The target is a PadR family transcriptional regulator from a Gemmatimonadota bacterium.

Target sequence: MAPRSQHDPASVLPLSHVAYHMLLALATENRHGYGIIKHVAERTGGQVELEAGTLYAAIKGMKDEGWIEDAPTEKGADARRRTYAIADFGREVLLAESRRLEAMVALARDAQLLPGPSLRRWT

Starting minibinder sequence: SMSFDDLAKIVMALIEKYSPDNEQVAKFVEELVKASGGEFSEEDVEVAFSFAYDYLDDKKAKQ

Predicted starting complex, target first:
């Protein structure tokens, strides 16, 4: 069964790390393709660095699933560039995965595997 | 066969060497699609150009 839009975001979880970071990058603003690569690398301190082919394959898959879409080109914008936007269903998927991950972190805190709150903030 | 990453490198070289205008880019897109034997669509090649311009603009901004 292919994971196509069935209007149940839980049906496509868990997300790959690539998909999660791409959706998160697009949730903050519409971005050009290289802009996604750069934002993800910056946000993860270089731990996630996407190659162009990996990014484009993921973009195609996420468009097919209805998680992202092509964004309208602004007047005066460089027409040779392509901008992507998170779709409404993509926001639902991102939220559902974020809640799943949050629940897992809560269990780790209950087990005292995580340090105090100040250490979880990348200080 | 040629990967998308190989295509992206070719496109980068074309932009850096020729500094093409929109008409020239459209011609490069047509030629690359044909040269690929249909392996890449027009959209694939256009996306490769889009990624290359984004990358080059980022490199200029770091100076």
């Amino acid at each position: 069964m292919a994971p196509r839009s069935q209007h149940d975001p839980a049906s496509v979880l868990p997300l790959s790390h690539v998909a999660y970071h791409m959706l998160l990058a697009l949730a903050t603003e519409n971005r050009h393709g290289y802009g996604i690569i750069k934002h993800v690398a910056e946000r993860t301190g270089g731990q996630v660095e996407l190659e162009a082919g990996t990014l484009y394959a993921a973009i195609k898959g996420m468009k097919d699933e209805g998680w992202i879409e092509d964004a309208p080109t602004e007047k005066g914008a460089d027409a040779r560039r392509r901008t992507y936007a998170i779709a409404d269903f993509g926001r639902e998927v991102l939220l559902a995965e974020s809640r799943r991950l949050e629940a897992m972190v809560a269990l780790a805190r209950d087990a005292q595997l995580l340090p105090g709150p100040s250490l979880r903030r990348w200080t | 066969s040629m990967s998308f990453d190989d295509l992206a490198k070719i496109v980068m070289a074309l932009i850096e060497k020729y500094s093409p205008d929109n008409e020239q880019v459209a011609k490069f897109v047509e030629e690359l699609v044909k040269a690929s034997g249909g392996e890449f669509s027009e959209e694939d090649v256009e996306v490769a150009f889009s990624f290359a311009y984004d990358y080059l603009d980022d490199k200029k901004a770091k100076q």

All structures and effects on binding here are computed, not measured, and reflect a prediction model's view of the interface.

## Trial 1: Pro20 and Asp54

The starting binder is our first template, the design to beat. Its Asp54, on helix 3, lies against the target's His32 and Tyr34 and forms a salt bridge with Arg81, while its loop residue Pro20 has no lasting contact. What happens if we swap Pro20 to Trp and Asp54 to Val?

Prediction: Predicted affinity is lower, and the binder cannot be placed reliably. Valine cannot pair with arginine and is a mediocre helix former, but the bulky tryptophan could equally be responsible.

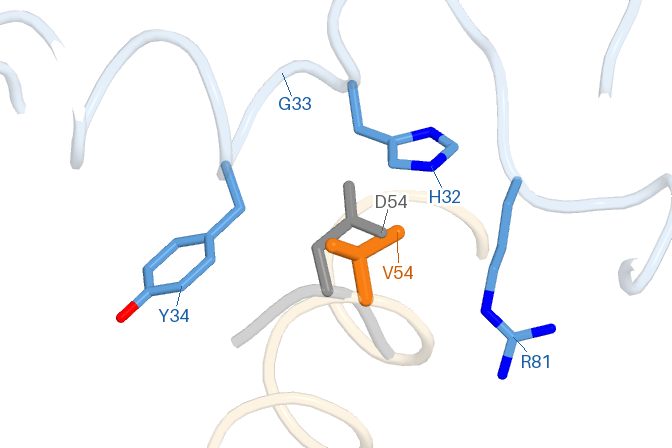
Binder Asp54 to Val beside target His32, Gly33, Tyr34 and Arg81, with the old side chain gray, the new one orange and target residues blue. Dashes in these pictures mark polar contacts in a single prediction; the description keeps to bonds found in a majority of the models.

## Trial 2: Glu43 and Ser50

On helix 3, binder Glu43 pairs with target Arg82, and binder Ser50 rests against target Arg81 while hydrogen bonding to the Arg82 backbone. How does this patch respond to Glu43 to Trp and Ser50 to Trp?

Prediction: Modelled affinity is much lower, with no dependable binding position. Two large rings probably fit poorly where polar groups met the arginines.

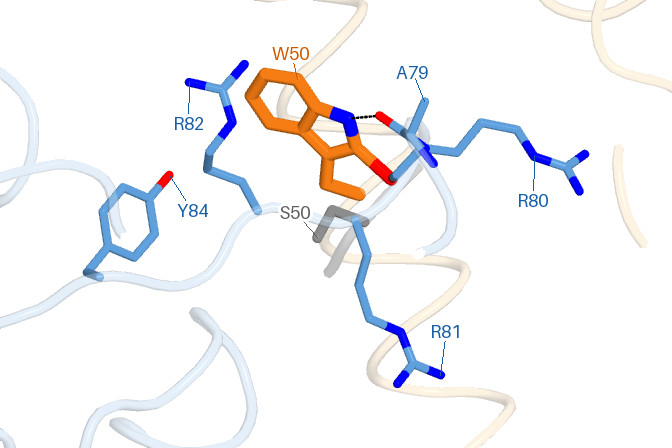
Binder Ser50 to Trp near target Arg80, Arg81, Arg82 and Tyr84.

## Trial 3: Phe4 and Asp54

Binder Phe4, on helix 1, covers target Ala52, Gly53 and Tyr56, and binder Asp54 still meets target His32, Tyr34 and Arg81. What follows from Phe4 to Glu with Asp54 to Met?

Prediction: The pair has far lower predicted affinity, and its placement is uncertain. It gives up both an aromatic contact and a salt bridge, and either loss might matter.

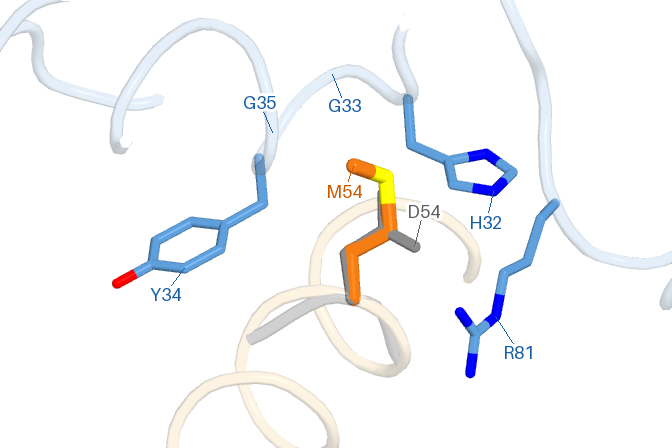
Binder Asp54 to Met, laid onto the earlier design's pose, near target His32, Tyr34 and Arg81.

## Trial 4: Asp54 and Lys62

Beyond binder Asp54 and its bridge to target Arg81, binder Lys62 sits near another positive charge, target Lys38. What do you expect from Asp54 to Gly and Lys62 to Asn?

Prediction: Predicted affinity is higher, and both swaps enter the template. Gly54 only grazes target His32, Tyr34 and Arg81, and Asn62 has no regular partner. Binder Phe51 exchanges target Tyr56 for Ile37. Relief of the lysine repulsion may help, or glycine may allow a closer fit than valine or methionine; the trial cannot separate these ideas.

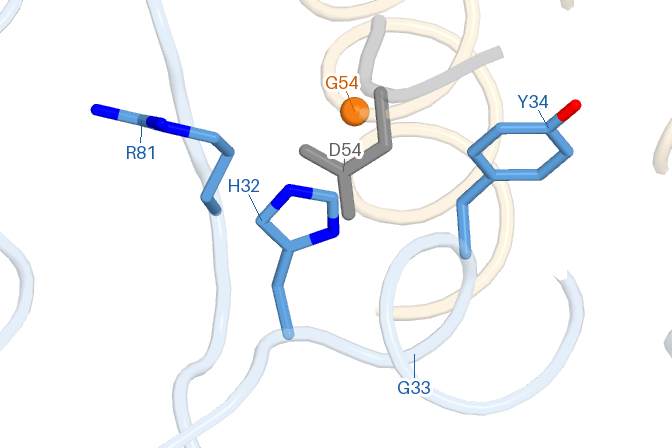
Binder Asp54 to Gly beside target His32, Gly33, Tyr34 and Arg81.

## Trial 5: Val29 and Glu46

Binder Val29, on helix 2, makes no consistent contact, while binder Glu46 forms a salt bridge with target Arg82. Where do Val29 to Ile and Glu46 to Asp take us?

Prediction: Computed affinity is essentially unchanged, so the template stays. Asp46 pairs with both target Arg80 and Arg82, Ile29 brushes Arg80, and binder Asn22 adds a backbone hydrogen bond to it. These extra contacts bring no evident benefit.

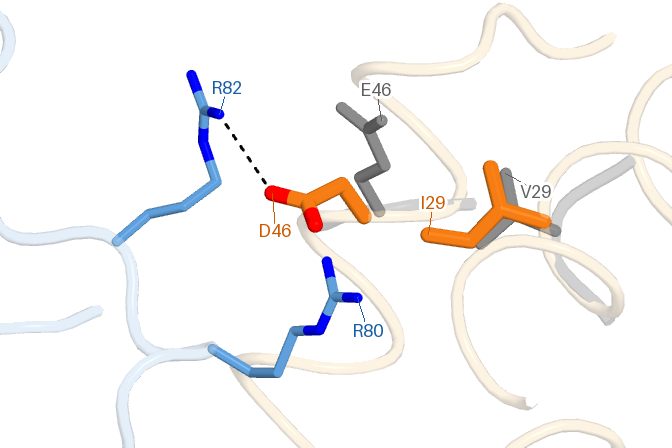
Binder Glu46 to Asp and Val29 to Ile with target Arg80 and Arg82.

## Trial 6: Asp5 and Tyr53

Binder Asp5 hydrogen bonds to the backbone of target Gly53 but lies near the like-charged Glu51. Binder Tyr53 skims target Asp78, Arg80 and Arg81. What comes of Asp5 to Phe and Tyr53 to Ile?

Prediction: Affinity is predicted to be much lower, and no trustworthy complex emerges. Both swaps remove polar groups near charged target residues, which may leave greasy side chains in unsuitable surroundings.

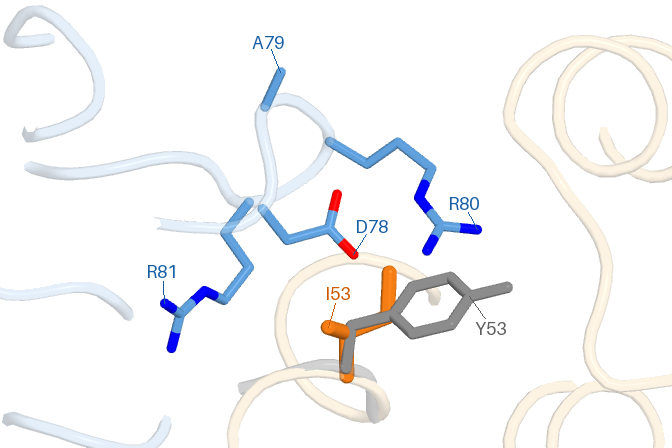
Binder Tyr53 to Ile near target Asp78, Ala79, Arg80 and Arg81.

## Trial 7: Phe51 and Tyr55

Binder Phe51 nestles among target Gly33, Ile37, Ala52 and Leu55, and binder Tyr55 leans on target Tyr34. How do Phe51 to Tyr and Tyr55 to His fare?

Prediction: They give lower predicted affinity. Tyr51 touches target Tyr34, Ile37 and Ala52 but loses Gly33 and Leu55, while His55 keeps Tyr34. Binder Val47 also leaves target Tyr56. The added hydroxyl may suit this nonpolar patch poorly, though the histidine could contribute.

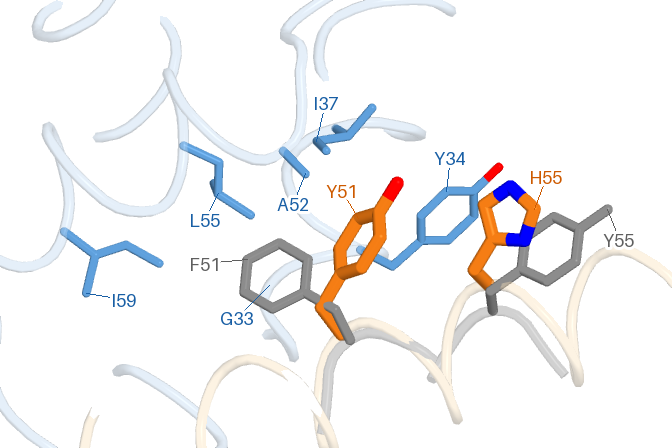
Binder Phe51 to Tyr and Tyr55 to His among target Tyr34, Ile37, Ala52 and Leu55.

## Trial 8: Met12 and Val47

Binder Met12 has no stable contact with the target, whereas binder Val47 sits against target Tyr56 and Arg82. What is the effect of Met12 to Ile and Val47 to Asp?

Prediction: Modelled affinity is higher, and the template takes both swaps. Asp47 stays against target Tyr56 and forms salt bridges with Lys60 and Arg82. Binder Glu43 and Asp44 also reach target Lys60, while giving up Lys63 and Tyr56 respectively. Ile12 remains out of contact, so an acid between two positive charges is the likelier explanation, although it is not tested alone.

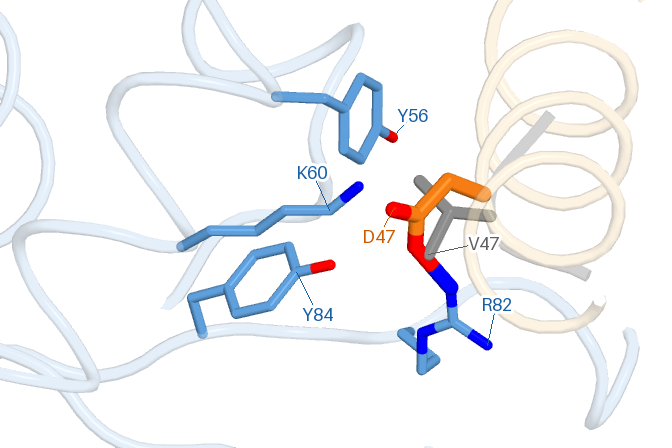
Binder Val47 to Asp with target Tyr56, Lys60, Arg82 and Tyr84.

## Trial 9: Phe4 and Ser50

In this template, binder Phe4 lies over target Ala52, Gly53 and Tyr56, and binder Ser50 hydrogen bonds to the backbone of target Arg80 and Arg82. What if we swap Phe4 to Tyr and Ser50 to Asp?

Prediction: Predicted affinity is far lower. Tyr4 retains only target Gly53. Asp50 contacts target Arg81 and hydrogen bonds to Tyr56 and the Arg82 backbone, but the bond to Arg80 is gone. Either the reduced ring contact or the altered backbone bonding could be the cost.

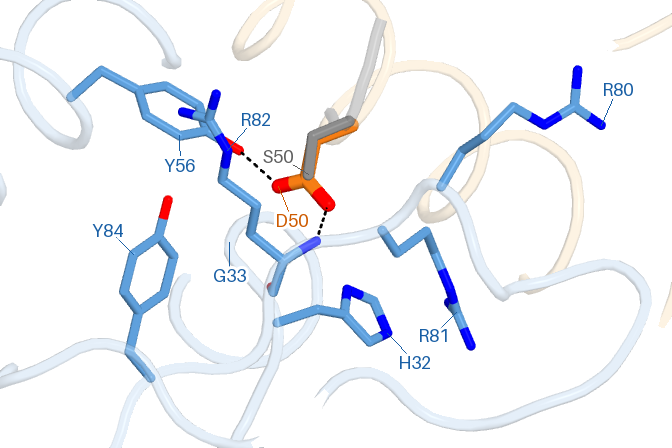
Binder Ser50 to Asp near target Tyr56, Arg80, Arg81 and Arg82.

## Trial 10: Asp5 and Ala8

Binder Asp5, still close to target Glu51, bonds to the backbone of target Ala52 and Gly53. Binder Ala8 has no persistent partner. Which way do Asp5 to Ser and Ala8 to Gln move things?

Prediction: Computed affinity comes out lower. Ser5 hydrogen bonds to target Glu51 and the Gly53 backbone, and Gln8 just reaches target Ala52. The local chemistry looks reasonable, but binder Phe51 loses target Tyr34 and Ile37, which may outweigh the relieved repulsion.

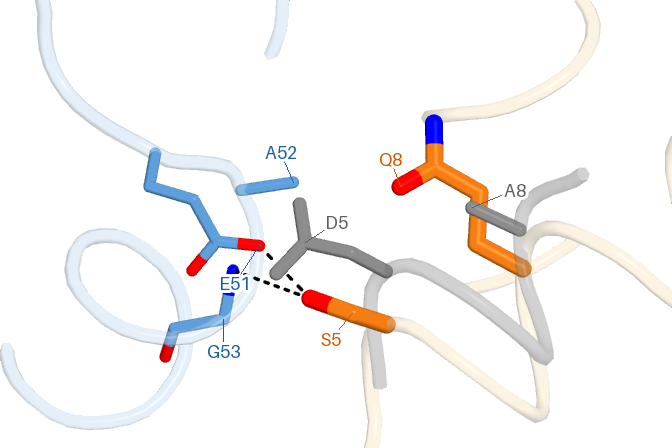
Binder Asp5 to Ser and Ala8 to Gln beside target Glu51, Ala52 and Gly53.

## Trial 11: Asp21 and Asp47

Binder Asp21 sits in a loop without a regular contact. Binder Asp47 touches target Tyr56 and bridges Lys60 and Arg82. What do Asp21 to Asn and Asp47 to Glu do?

Prediction: The result is lower predicted affinity. Glu47 keeps target Tyr56 and Arg82 and hydrogen bonds to Tyr84, but loses the Lys60 bridge. Asn21 makes only glancing contact with target Arg80. The shorter acid seems better placed to serve both positive charges.

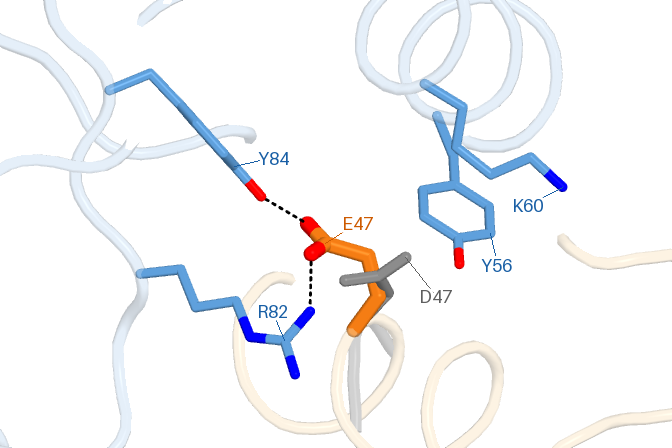
Binder Asp47 to Glu with target Tyr56, Lys60, Arg82 and Tyr84.

## Trial 12: Phe4 and Asp5

Binder Phe4 contacts target Ala52, Gly53 and Tyr56, while binder Asp5 bonds to the target backbone at Ala52 and Gly53, near Glu51. What happens when Phe4 to Tyr and Asp5 to Ser come together?

Prediction: Predicted affinity is higher, and both swaps join the template. The binder shifts, setting Tyr4 against target Tyr56, Ala57 and Lys60, and Ser5 against Gly53. Binder Ala8 now meets target Tyr56, and binder Asp47 adds a hydrogen bond to that tyrosine and a salt bridge to target Lys63. Binder Asp44 loses its bridge to target Lys60.

The new seating plausibly explains the gain. Each swap appeared earlier in a losing pair, so a pair's result need not describe its members.

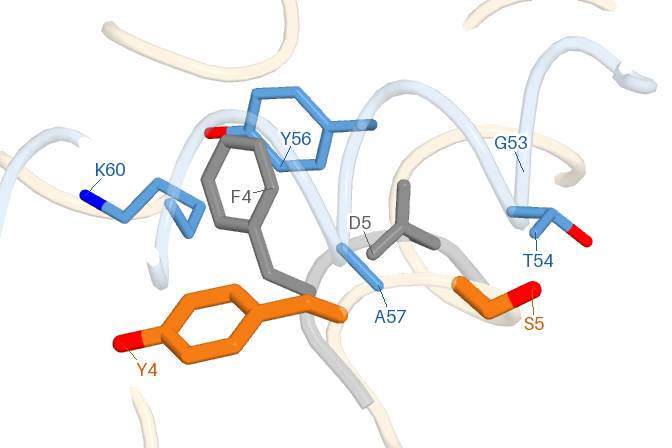
Binder Phe4 to Tyr and Asp5 to Ser near target Gly53, Tyr56, Ala57 and Lys60, with the old binder laid onto the new pose.

## Trial 13: Glu31 and Asn62

Binder Asn62 now rests against target Tyr34 and Lys38 and hydrogen bonds to the lysine. Binder Glu31, on helix 2, has no lasting contact. How about Glu31 to Ala and Asn62 to Ala?

Prediction: Modelled affinity is much lower. Ala62 keeps target Tyr34 but loses Lys38, and Ala31 stays off the interface. The missing hydrogen bond is a likely cause, though an effect within helix 2 remains possible.

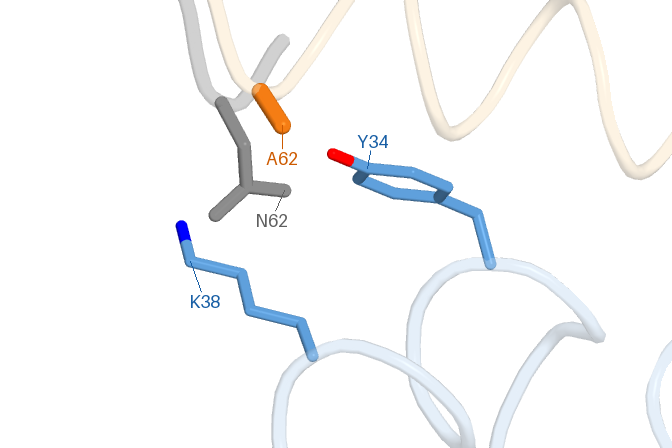
Binder Asn62 to Ala beside target Tyr34 and Lys38.

## Trial 14: Ala8 and Asn62

Binder Ala8 touches target Tyr56, and binder Asn62 engages target Tyr34 and Lys38. What would you expect of Ala8 to Gln with Asn62 to Ala?

Prediction: Affinity is computed to be far lower, and the binder finds no convincing position. Glutamine may crowd target Tyr56, while alanine cannot supply the side-chain hydrogen bond to Lys38.

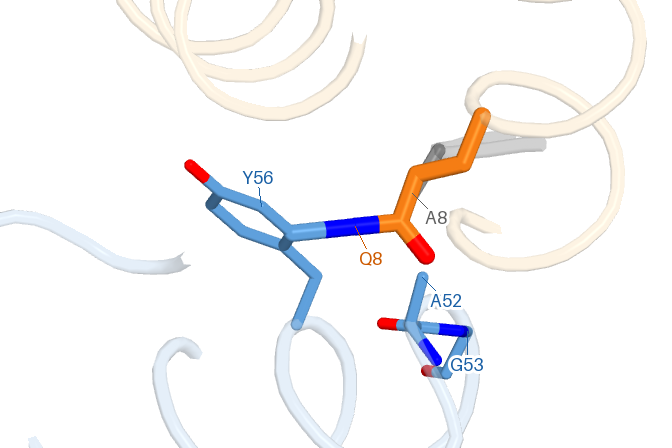
Binder Ala8 to Gln near target Ala52, Gly53 and Tyr56.

## Trial 15: Ser50 and Lys60

Binder Ser50 lies against target Arg80 and Arg82, sharing a backbone-to-backbone hydrogen bond with the latter. The binder's own Lys60 has no regular target partner. What follows from Ser50 to Asp and Lys60 to Arg?

Prediction: This variant has much lower predicted affinity. Asp50 hydrogen bonds to target Tyr56 and the Arg82 backbone, while Arg60 remains unengaged. The binder moves, and its Tyr4 slides from target Ala57 and Lys60 to Ala52 and Gly53. Aspartate may win its contacts at the expense of the overall fit.

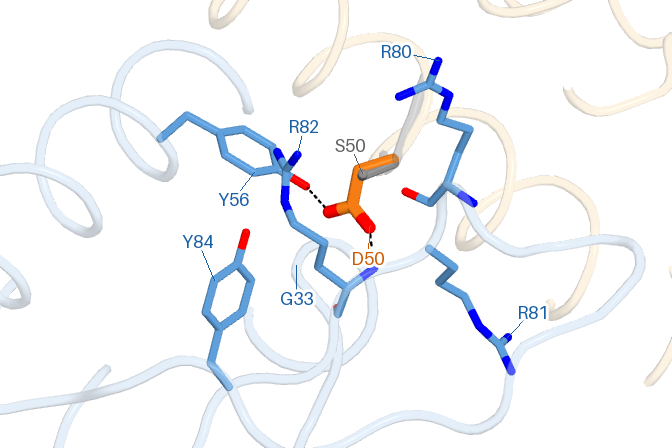
Binder Ser50 to Asp near target Tyr56, Arg80, Arg81 and Arg82, with the old binder laid onto the new pose.

## Trial 16: Ala8 and Ser50

Two small binder residues are in play: Ala8 against target Tyr56, and Ser50 against target Arg80 and Arg82. How do Ala8 to Gln and Ser50 to Asp behave together?

Prediction: Predicted affinity is far lower. Gln8 only brushes target Ala52, and Asp50 again bonds to target Tyr56 and the Arg82 backbone. As the binder shifts, its Tyr4 leaves target Tyr56, Ala57 and Lys60. Either larger side chain could be unseating helix 1.

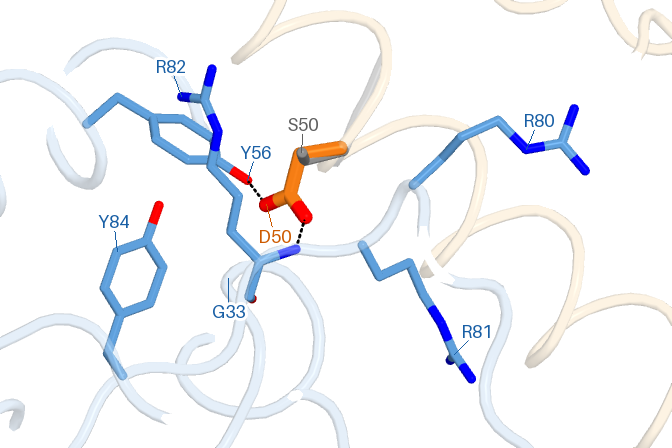
Binder Ser50 to Asp among target Tyr56, Arg82 and Tyr84, with the old binder overlaid on the new pose.

## Trial 17: Ser50 and Tyr53

Binder Tyr53 leans on target Arg81, one helical turn from where binder Ser50 meets target Arg80 and Arg82. What do we get from Ser50 to Asp and Tyr53 to Phe?

Prediction: We get much lower modelled affinity. Phe53 contacts target Arg80 and Arg81, Asp50 bonds to target Tyr56, and the shifted binder's Tyr4 again loses target Tyr56, Ala57 and Lys60. Asp50 has now fared badly with four different companions, which suggests it is the problem, despite the arginines nearby.

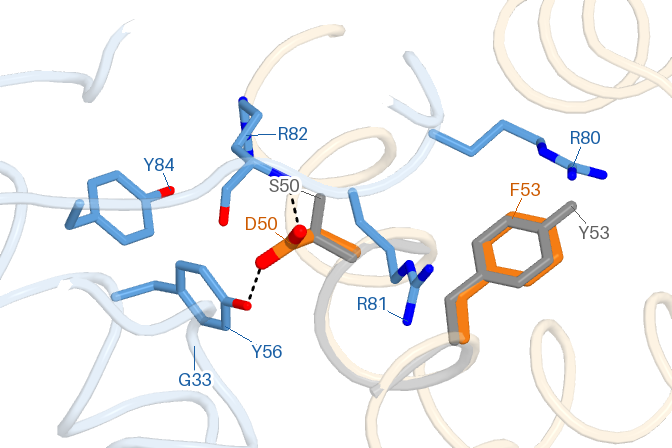
Binder Ser50 to Asp and Tyr53 to Phe near target Tyr56, Arg80, Arg81 and Arg82, with the old binder laid onto the new pose.

## Trial 18: Ala8 and Lys60

Binder Ala8 sits against target Tyr56, and binder Lys60 makes no sustained contact. Where do Ala8 to Gln and Lys60 to Arg lead?

Prediction: Affinity is predicted to be far lower, with no reliable arrangement of the two proteins. Since the arginine preserves the charge at a position off the interface, crowding by glutamine is the more plausible cause.

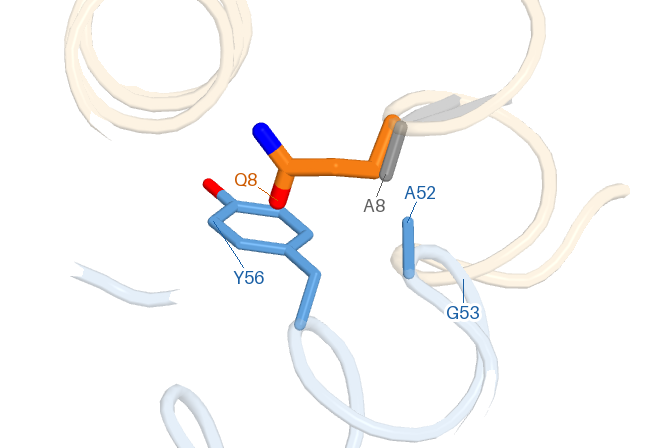
Binder Ala8 to Gln, laid onto the earlier design's pose, near target Ala52, Gly53 and Tyr56.

## What does this target want?

The best design is the template from trial 12, with far higher predicted affinity than the start and a confidently modelled interface. It carries Phe4 to Tyr, Asp5 to Ser, Met12 to Ile, Val47 to Asp, Asp54 to Gly and Lys62 to Asn.

Final sequence: SMSYSDLAKIVIALIEKYSPDNEQVAKFVEELVKASGGEFSEEDVEDAFSFAYGYLDDKKANQ

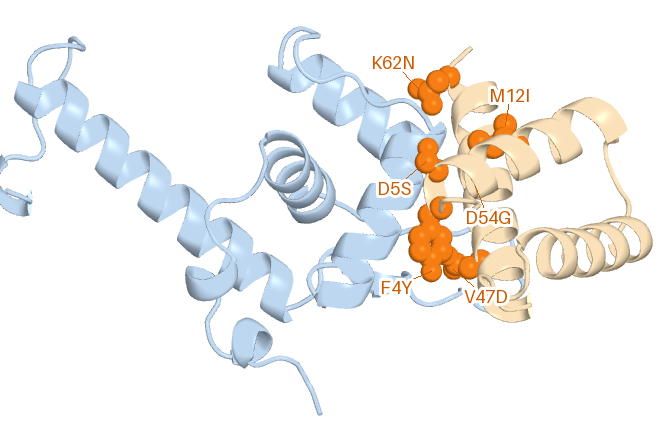
The whole final complex, with the target pale blue, the binder pale orange and side chains that differ from the start as orange spheres.

Because the swaps came in pairs, preferences at single positions are inferences. On binder helix 1, the predictions favor Tyr4 together with a small, neutral Ser5, and a compact Ala8, all lying along the target helix that bears Gly53 and Tyr56.

Binder helix 3 carries most of the interface. Here the predictions favor a short acid at position 47, facing target Lys60, Lys63 and Arg82, and a small, uncharged serine at 50, beside the Arg82 backbone. They favor phenylalanine at 51, which ends up among target Leu55, Tyr56, Ile59 and Tyr84, and glycine at 54 paired with a neutral hydrogen-bonding residue at 62, next to target Lys38. Binder Tyr53 and Asp57 hold target Arg81, while binder Tyr55, Asp58 and Lys59 gather around target Tyr34.

The predictions argue most consistently against aspartate at binder position 50 and glutamine at 8. They also disfavor designs with alanine at 62, a longer acid at 47, tyrosine at 51 with histidine at 55, or large hydrophobic groups replacing the polar contacts at 5, 43 and 50.